The HPt domain-containing protein from Terasakiella poses a mixed chemical problem. Its helices present greasy leucine and isoleucine side chains beside a polar stretch rich in aspartate and glutamate. An antibody Fv spanning both must cover the hydrocarbon while compensating any charged group that it shields from water. All structures and binding effects described here are predicted by computation, and none is measured.

Target sequence: MTDQSEMLEKLKLLRERFTQRLKDTHTEISTWSGNSHITALIEICHKLAGTAGTYGYGELSVEMKTLELQLIDIKDQDLTDEQALTLYKKAEETIKNALK

Starting Fv: VH: QVQLVQSGAEVKKPGASVKVSCKGSGYNFTRNRIHWVRQAPGQRLEWIGEINPKRGKPRYNQKFKGRVTLTVDISASTAYMELSSLRSEDTAVYYCARLSGEVPDNDIWGQGTLVTVSS VL: DVVMTQSPLSLPVTPGEPASISCRSSQSLSRRQLLSTLNWYLQKPGQSPQLLIYGVSDRFSGVPDRFSGSGSGTDFTLKISRVEAEDVGVYYCMQSNLRGVTFGQGTKVEIK

Predicted complex (target, then binder):
Amino acid sequence: MTDQSEMLEKLKLLRERFTQRLKDTHTEISTWSGNSHITALIEICHKLAGTAGTYGYGELSVEMKTLELQLIDIKDQDLTDEQALTLYKKAEETIKNALK
Amino acid sequence: QVQLVQSGAEVKKPGASVKVSCKGSGYNFTRNRIHWVRQAPGQRLEWIGEINPKRGKPRYNQKFKGRVTLTVDISASTAYMELSSLRSEDTAVYYCARLSGEVPDNDIWGQGTLVTVSS
Amino acid sequence: DVVMTQSPLSLPVTPGEPASISCRSSQSLSRRQLLSTLNWYLQKPGQSPQLLIYGVSDRFSGVPDRFSGSGSGTDFTLKISRVEAEDVGVYYCMQSNLRGVTFGQGTKVEIK
Repeated sequence: MTDQSEMLEKLKLLRERFTQRLKDTHTEISTWSGNSHITALIEICHKLAGTAGTYGYGELSVEMKTLELQLIDIKDQDLTDEQALTLYKKAEETIKNALK
Repeated sequence: QVQLVQSGAEVKKPGASVKVSCKGSGYNFTRNRIHWVRQAPGQRLEWIGEINPKRGKPRYNQKFKGRVTLTVDISASTAYMELSSLRSEDTAVYYCARLSGEVPDNDIWGQGTLVTVSS
Repeated sequence: DVVMTQSPLSLPVTPGEPASISCRSSQSLSRRQLLSTLNWYLQKPGQSPQLLIYGVSDRFSGVPDRFSGSGSGTDFTLKISRVEAEDVGVYYCMQSNLRGVTFGQGTKVEIK
């Protein structure tokens, strides 16, 4: 009983910290302009894909893996600043939806 | 105000070339692709190609490859479409445009340039 | 190459009644394919095309809410819940992706 209660409380704290990381990540991406952040976006997607499921964000983990693979497929394309901004906003919306 | 302003109407003979200009104003011209679209009288809109102004790298509809050349003068904030070996079926209104993807405020069309090819 | 097929090609309408325009693509327009979109345009007589709907279902700024878009895969629909006289013109669906842009044939909407 005490072990179950401590585990549930620890999981709640870890999820709360991860939720704050999502908010901070959303804010960071929202400041991006120009086409120089695609590699950074791929790295964010990779890290979230690998970690979000552990903290109860299973759908986000799948969505981030999908986005990561799609971004890798196009990273060498001749992207305009507007096209890059579109990709940043797609990631922002994906994170926003996970936060409800 | 953001706008695309095109050069005036042109009348050409078959076999000639035409070069239409498209000047962008009110925004950073290198930020967005410029698309070229034409419309023959009573016909559908037809995509000709696009160019990334920052790198000057065009992409063409295969139908026009070999006859169309897209270029940009960044210092003048102006895109150009040159169509060679003109035929009567090239008679159309030619538009330049910024086309929206998933971000809505990028869709701006030029006023159109009538090109008439007559024998 | 993606081919966009509209139906009907001519749509006479009575003001105040609903209208519906179908657009079918020759290939699935997966939303998982980055930088791809499905848009609807209206070209009023003598004017440049104007955007109505982008991203399948999102209304462009200033577009009345009587216009709505829907669909997925290969089948897309533009609906006008209550046609007004100012809605006459030619409606086009358009797809774009990293390979290019394709328009449908157009649907001419006119008052009967």

Numbering runs sequentially along each chain. Each step makes one substitution in the working design, the best-ranked version so far.

Could heavy-chain p.Asn106Tyr give the binder a tighter predicted hold on the target?

Prediction: No, a far looser hold. In CDR-H3, Asn106 lies against target Glu82 and hydrogen-bonds to it. The tyrosine variant cannot be placed reliably on the target, perhaps because its ring is too large for a spot that suits a short amide. The working design keeps Asn106.

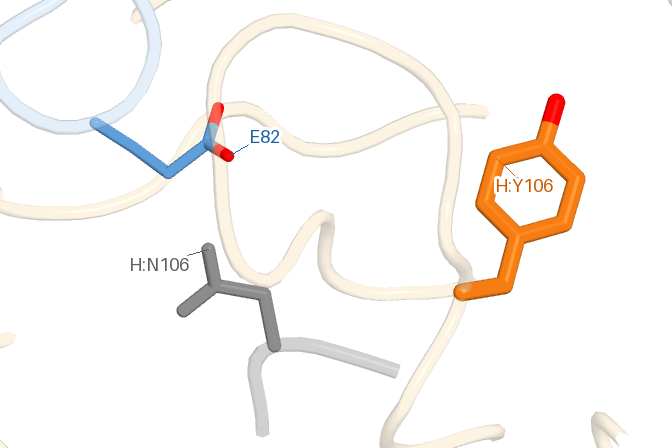
Heavy-chain p.Asn106Tyr overlaid on the earlier pose near target Glu82, with the old side chain gray, the new one orange and target residues blue. In every panel, a dashed line is a polar contact in that particular model; the text follows the consensus of the predictions, so the two can differ.

Rank heavy-chain p.Asn52Ser against the working design: which is expected to bind more strongly?

Prediction: The working design, by a wide margin. Asn52 in CDR-H2 hydrogen-bonds to target Asp78 and rests against both Asp78 and Thr80. With serine, no dependable binding arrangement emerges. Serine can also donate a hydrogen bond, but it may be too short to reach. Asn52 stays.

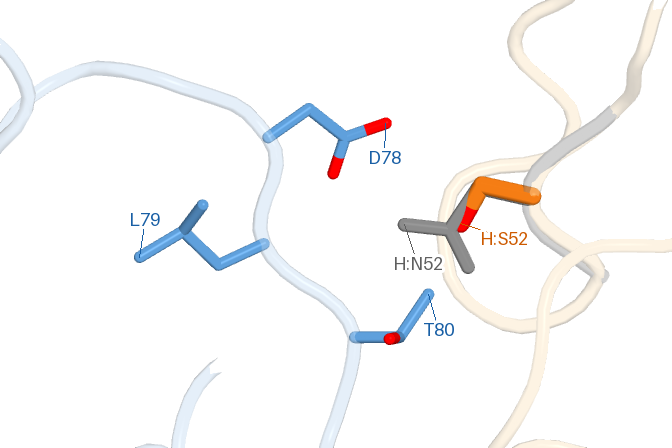
Heavy-chain p.Asn52Ser overlaid on the earlier pose, with target Asp78, Leu79 and Thr80.

Is the heavy-chain p.Asn32His version a better modelled binder than the working design?

Prediction: No, it is a poorer one. Asn32 in CDR-H1 sits against target Glu82. The bulkier imidazole may fit less well there, although the variant's placement is too uncertain to show how. Asn32 is retained.

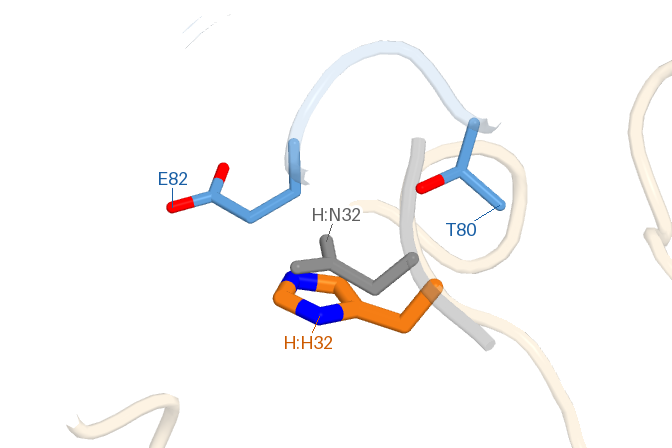
Heavy-chain p.Asn32His beside target Thr80 and Glu82.

Could light-chain p.Leu35Val tighten the computed grip on the target?

Prediction: No, the grip is much looser. Leu35 in CDR-L1 lies along a target helix, touching Gln83, Thr86 and Leu87. The valine variant has no trustworthy pose. Valine is also hydrophobic but is shorter and branches nearer the backbone, which suggests that reach and shape matter here. Leu35 remains.

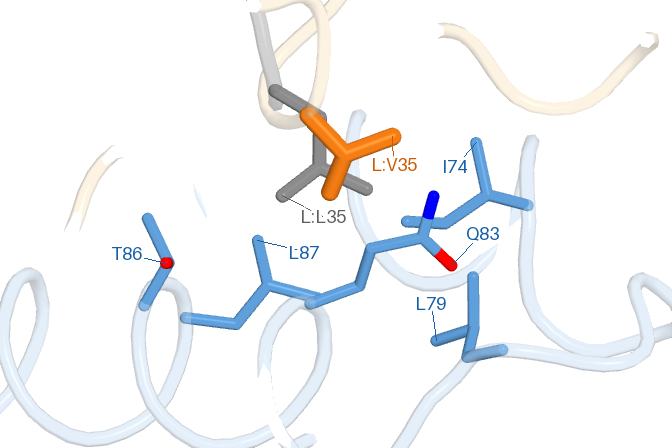
Light-chain p.Leu35Val with target Ile74, Leu79, Gln83, Thr86 and Leu87.

Which ranks as the stronger predicted binder, light-chain p.Leu34His or the working design?

Prediction: The working design, by far. Leu34 in CDR-L1 nestles among target Leu67, Gln70, Leu71, Ile74, Leu87 and Lys90, a largely hydrophobic helical surface. Histidine leaves the docking uncertain, plausibly because its ring nitrogens would lose water without gaining good hydrogen-bond partners. Leu34 is kept.

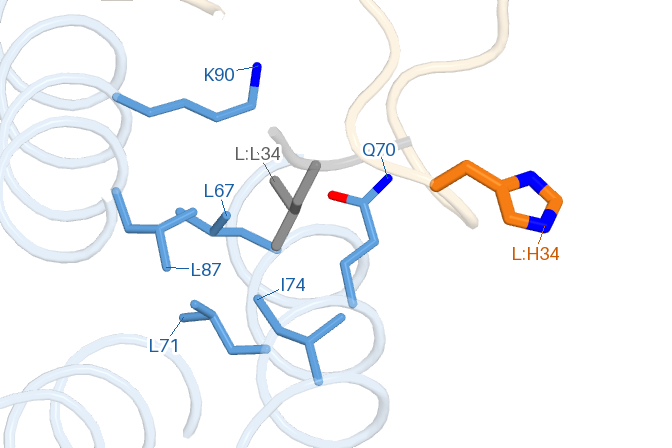
Light-chain p.Leu34His overlaid on the earlier pose among target Leu67, Leu71, Ile74 and Leu87.

Is heavy-chain p.Asn32Lys expected to make a better binder than the working design?

Prediction: No, a much poorer one. A positive charge might seem apt where Asn32 touches target Glu82, yet the variant yields no reliable complex. Taken with the histidine result, this suggests that compact size counts for more than opposite charge at this position. The substitution is dropped.

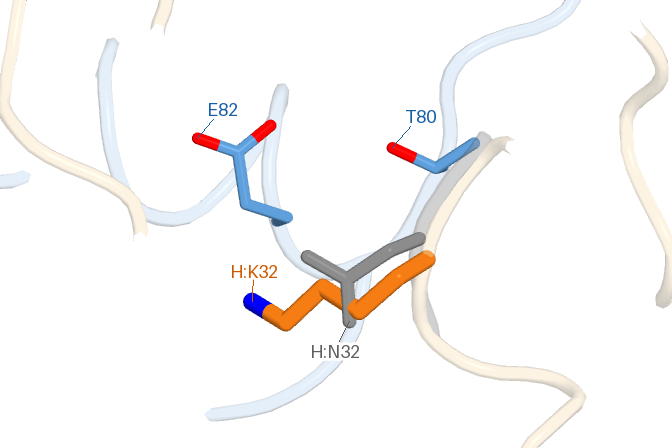
Heavy-chain p.Asn32Lys overlaid on the earlier pose near target Thr80 and Glu82.

Might light-chain p.Leu34Tyr give a firmer modelled hold?

Prediction: No, a far weaker hold. Leucine's seat among target Leu67, Leu71, Ile74 and Leu87 gives way to an unresolved pose. Tyrosine, like histidine, brings a flat ring and a polar group, so this surface probably prefers a branched aliphatic partner. Leu34 stays in place.

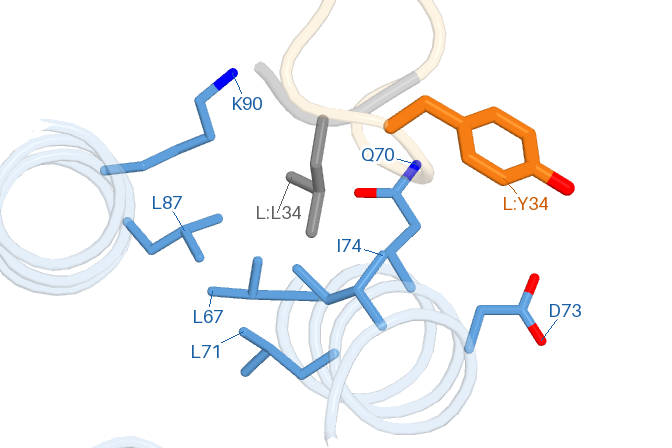
Light-chain p.Leu34Tyr among target Leu67, Gln70, Leu71, Ile74, Leu87 and Lys90.

Set heavy-chain p.Val103Ile against the working design: which is computed to bind more strongly?

Prediction: The variant appears stronger. Both valine and isoleucine at this CDR-H3 position lean on target Thr86. Isoleucine keeps the branching and adds one carbon, which may fill the space against the helix more completely. Ile103 enters the working design.

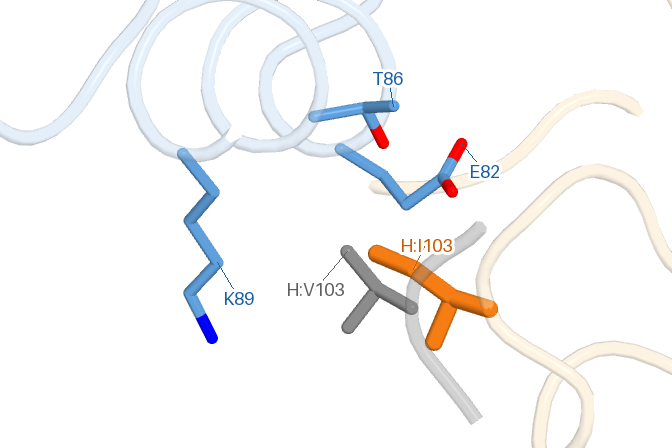
Heavy-chain p.Val103Ile with target Glu82, Thr86 and Lys89.

Does heavy-chain p.Arg33Ala make a better predicted binder than the working design?

Prediction: Yes, it is the better binder. Arg33 in CDR-H1 hydrogen-bonds to target Gln83 and the backbone of Asp78, and presses against Thr80 and Gln83. Alanine only grazes Thr80. Backbone hydrogen bonds also disappear between heavy-chain Arg31 and target Thr80, and between light-chain Arg31 and target Gln70. These losses do not explain the gain. Possibly, confining and dehydrating the long, charged arginine costs more than its contacts repay. Ala33 is carried forward.

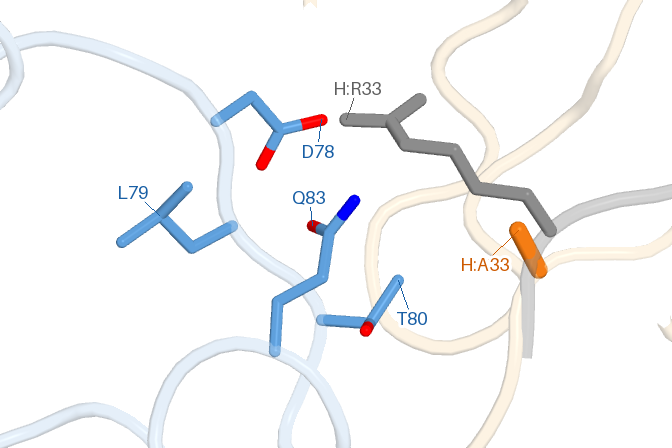
Heavy-chain p.Arg33Ala beside target Asp78, Leu79, Thr80 and Gln83.

Could heavy-chain p.Lys57Arg strengthen the expected hold on the target?

Prediction: No, the hold stays similar. Lys57 in CDR-H2 rests against target Asp78, and arginine does likewise. Both are long and positive, and the guanidinium group apparently adds little. The working design keeps Lys57.

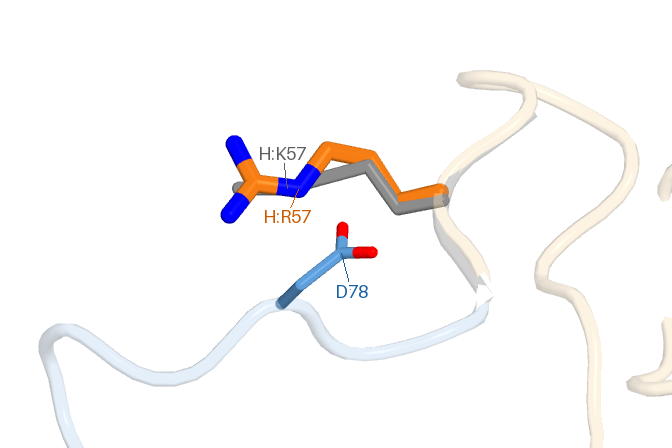
Heavy-chain p.Lys57Arg next to target Asp78.

Between light-chain p.Arg31Ser and the working design, which has the stronger modelled binding?

Prediction: Neither; they look equivalent. In the current working design, this CDR-L1 arginine makes no persistent contact with the target, and serine makes none either. That is probably why losing the charge matters so little. The substitution is not adopted.

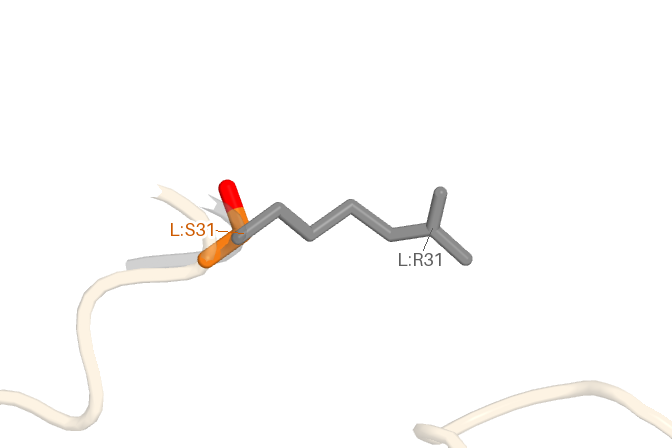
Light-chain p.Arg31Ser, with no target residue near enough to be drawn.

Is the heavy-chain p.Lys57Asn version predicted to outperform the working design?

Prediction: No, they are on par. Asparagine preserves lysine's contact with target Asp78 and adds a hydrogen bond to it. That bond may simply replace one to water, or offset the lost charge. With arginine also tolerated, the position seems permissive, and Lys57 stays.

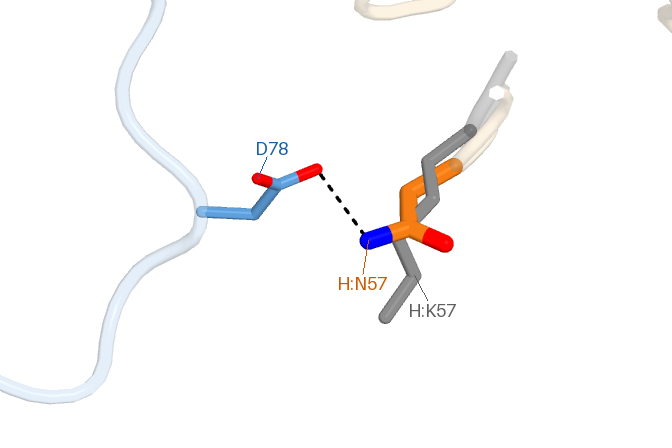
Heavy-chain p.Lys57Asn next to target Asp78.

Could heavy-chain p.Glu102Tyr give the binder a tighter computed grip?

Prediction: No, a looser one. Glu102 in CDR-H3 forms a salt bridge with target Lys90, whereas tyrosine merely brushes Thr86. The neutral ring seems to give up a charge pairing for very little packing. Glu102 is retained.

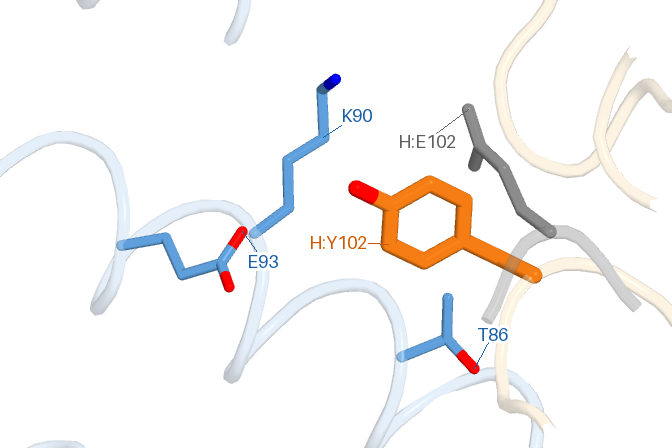
Heavy-chain p.Glu102Tyr with target Thr86, Lys90 and Glu93.

Rank heavy-chain p.Arg55Ser against the working design: which has the higher predicted affinity?

Prediction: The variant comes out ahead. Arg55 in CDR-H2 forms a salt bridge with target Asp78, and serine replaces it with a hydrogen bond. A small hydroxyl may satisfy the carboxylate with less loss of flexibility, and may ease the crowding of positive charge around heavy-chain Lys54 and Lys57. Ser55 joins the working design.

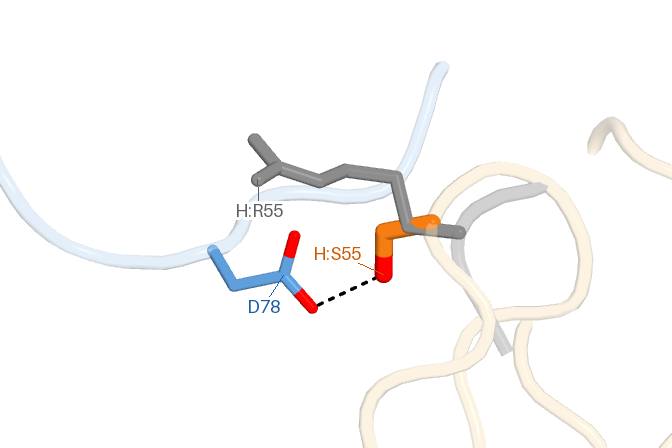
Heavy-chain p.Arg55Ser beside target Asp78.

Is light-chain p.Arg32Gln computed to be a better binder than the working design?

Prediction: No, the two are about level. Arg32 in CDR-L1 makes a backbone hydrogen bond to target Gln70, while glutamine has no lasting target contact. That bond therefore seems to contribute little. Arg32 remains.

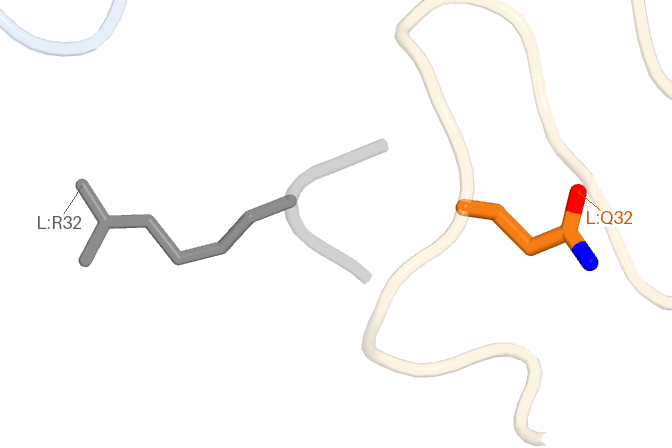
Light-chain p.Arg32Gln with the earlier binder overlaid on the new pose and no target residue close enough to be drawn.

Might light-chain p.Leu35Ile firm up the predicted hold?

Prediction: No, the hold loosens. Isoleucine keeps leucine's contacts with target Gln83 and Leu87 but loses Thr86. Like valine, it branches close to the backbone, a shape that appears to cover this helix less well. Leu35 is kept.

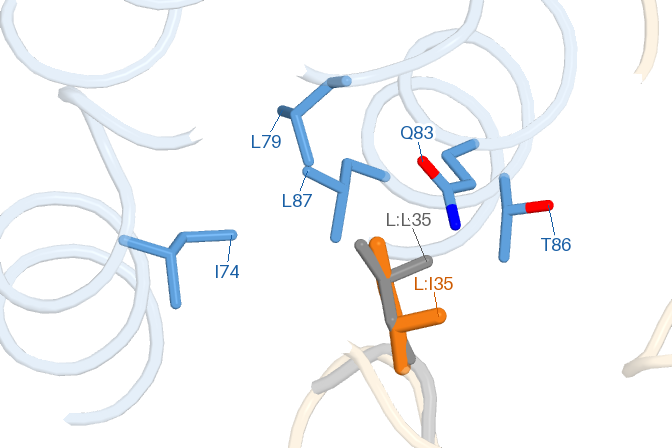
Light-chain p.Leu35Ile with target Ile74, Leu79, Gln83, Thr86 and Leu87.

The best design overall carries heavy-chain p.Arg33Ala, p.Arg55Ser and p.Val103Ile. It is predicted to bind far better than the starting Fv, and its interface is modelled with confidence.

Final Fv: VH: QVQLVQSGAEVKKPGASVKVSCKGSGYNFTRNAIHWVRQAPGQRLEWIGEINPKSGKPRYNQKFKGRVTLTVDISASTAYMELSSLRSEDTAVYYCARLSGEIPDNDIWGQGTLVTVSS VL: DVVMTQSPLSLPVTPGEPASISCRSSQSLSRRQLLSTLNWYLQKPGQSPQLLIYGVSDRFSGVPDRFSGSGSGTDFTLKISRVEAEDVGVYYCMQSNLRGVTFGQGTKVEIK

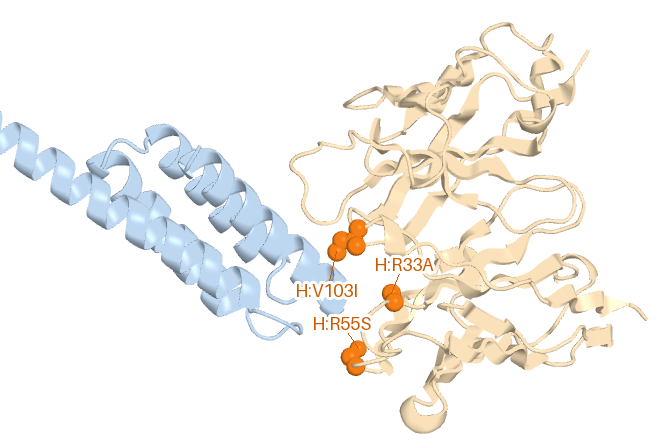
The whole final complex, with the target pale blue, the binder pale orange and the side chains that differ from the start as orange spheres.

On the target's hydrophobic helical surface, the predictions favor aliphatic side chains of a particular shape. Light-chain Leu34 covers the patch around target Leu67, Leu71, Ile74 and Leu87, and light-chain Leu35 spans target Gln83, Thr86 and Leu87. Heavy-chain Ile103 meets target Glu82, Leu85 and Thr86 in the final model. Polar rings at light-chain 34, and valine or isoleucine at light-chain 35, are disfavored.

Along the acidic stretch, the predictions favor compact polar residues: heavy-chain Asn52 and Ser55 at target Asp78, and heavy-chain Asn32 and Asn106 at target Glu82. They argue against shortening heavy-chain 52 or enlarging heavy-chain 32 or 106. They also prefer glutamate to tyrosine at heavy-chain 102, although the final model shows it against target Thr86 without the Lys90 salt bridge.

Positive charge is not automatically useful near these acids. Heavy-chain Lys54, which is never varied, pairs with target Asp81, but predicted binding improves when arginine gives way to alanine at heavy-chain 33 and to serine at heavy-chain 55.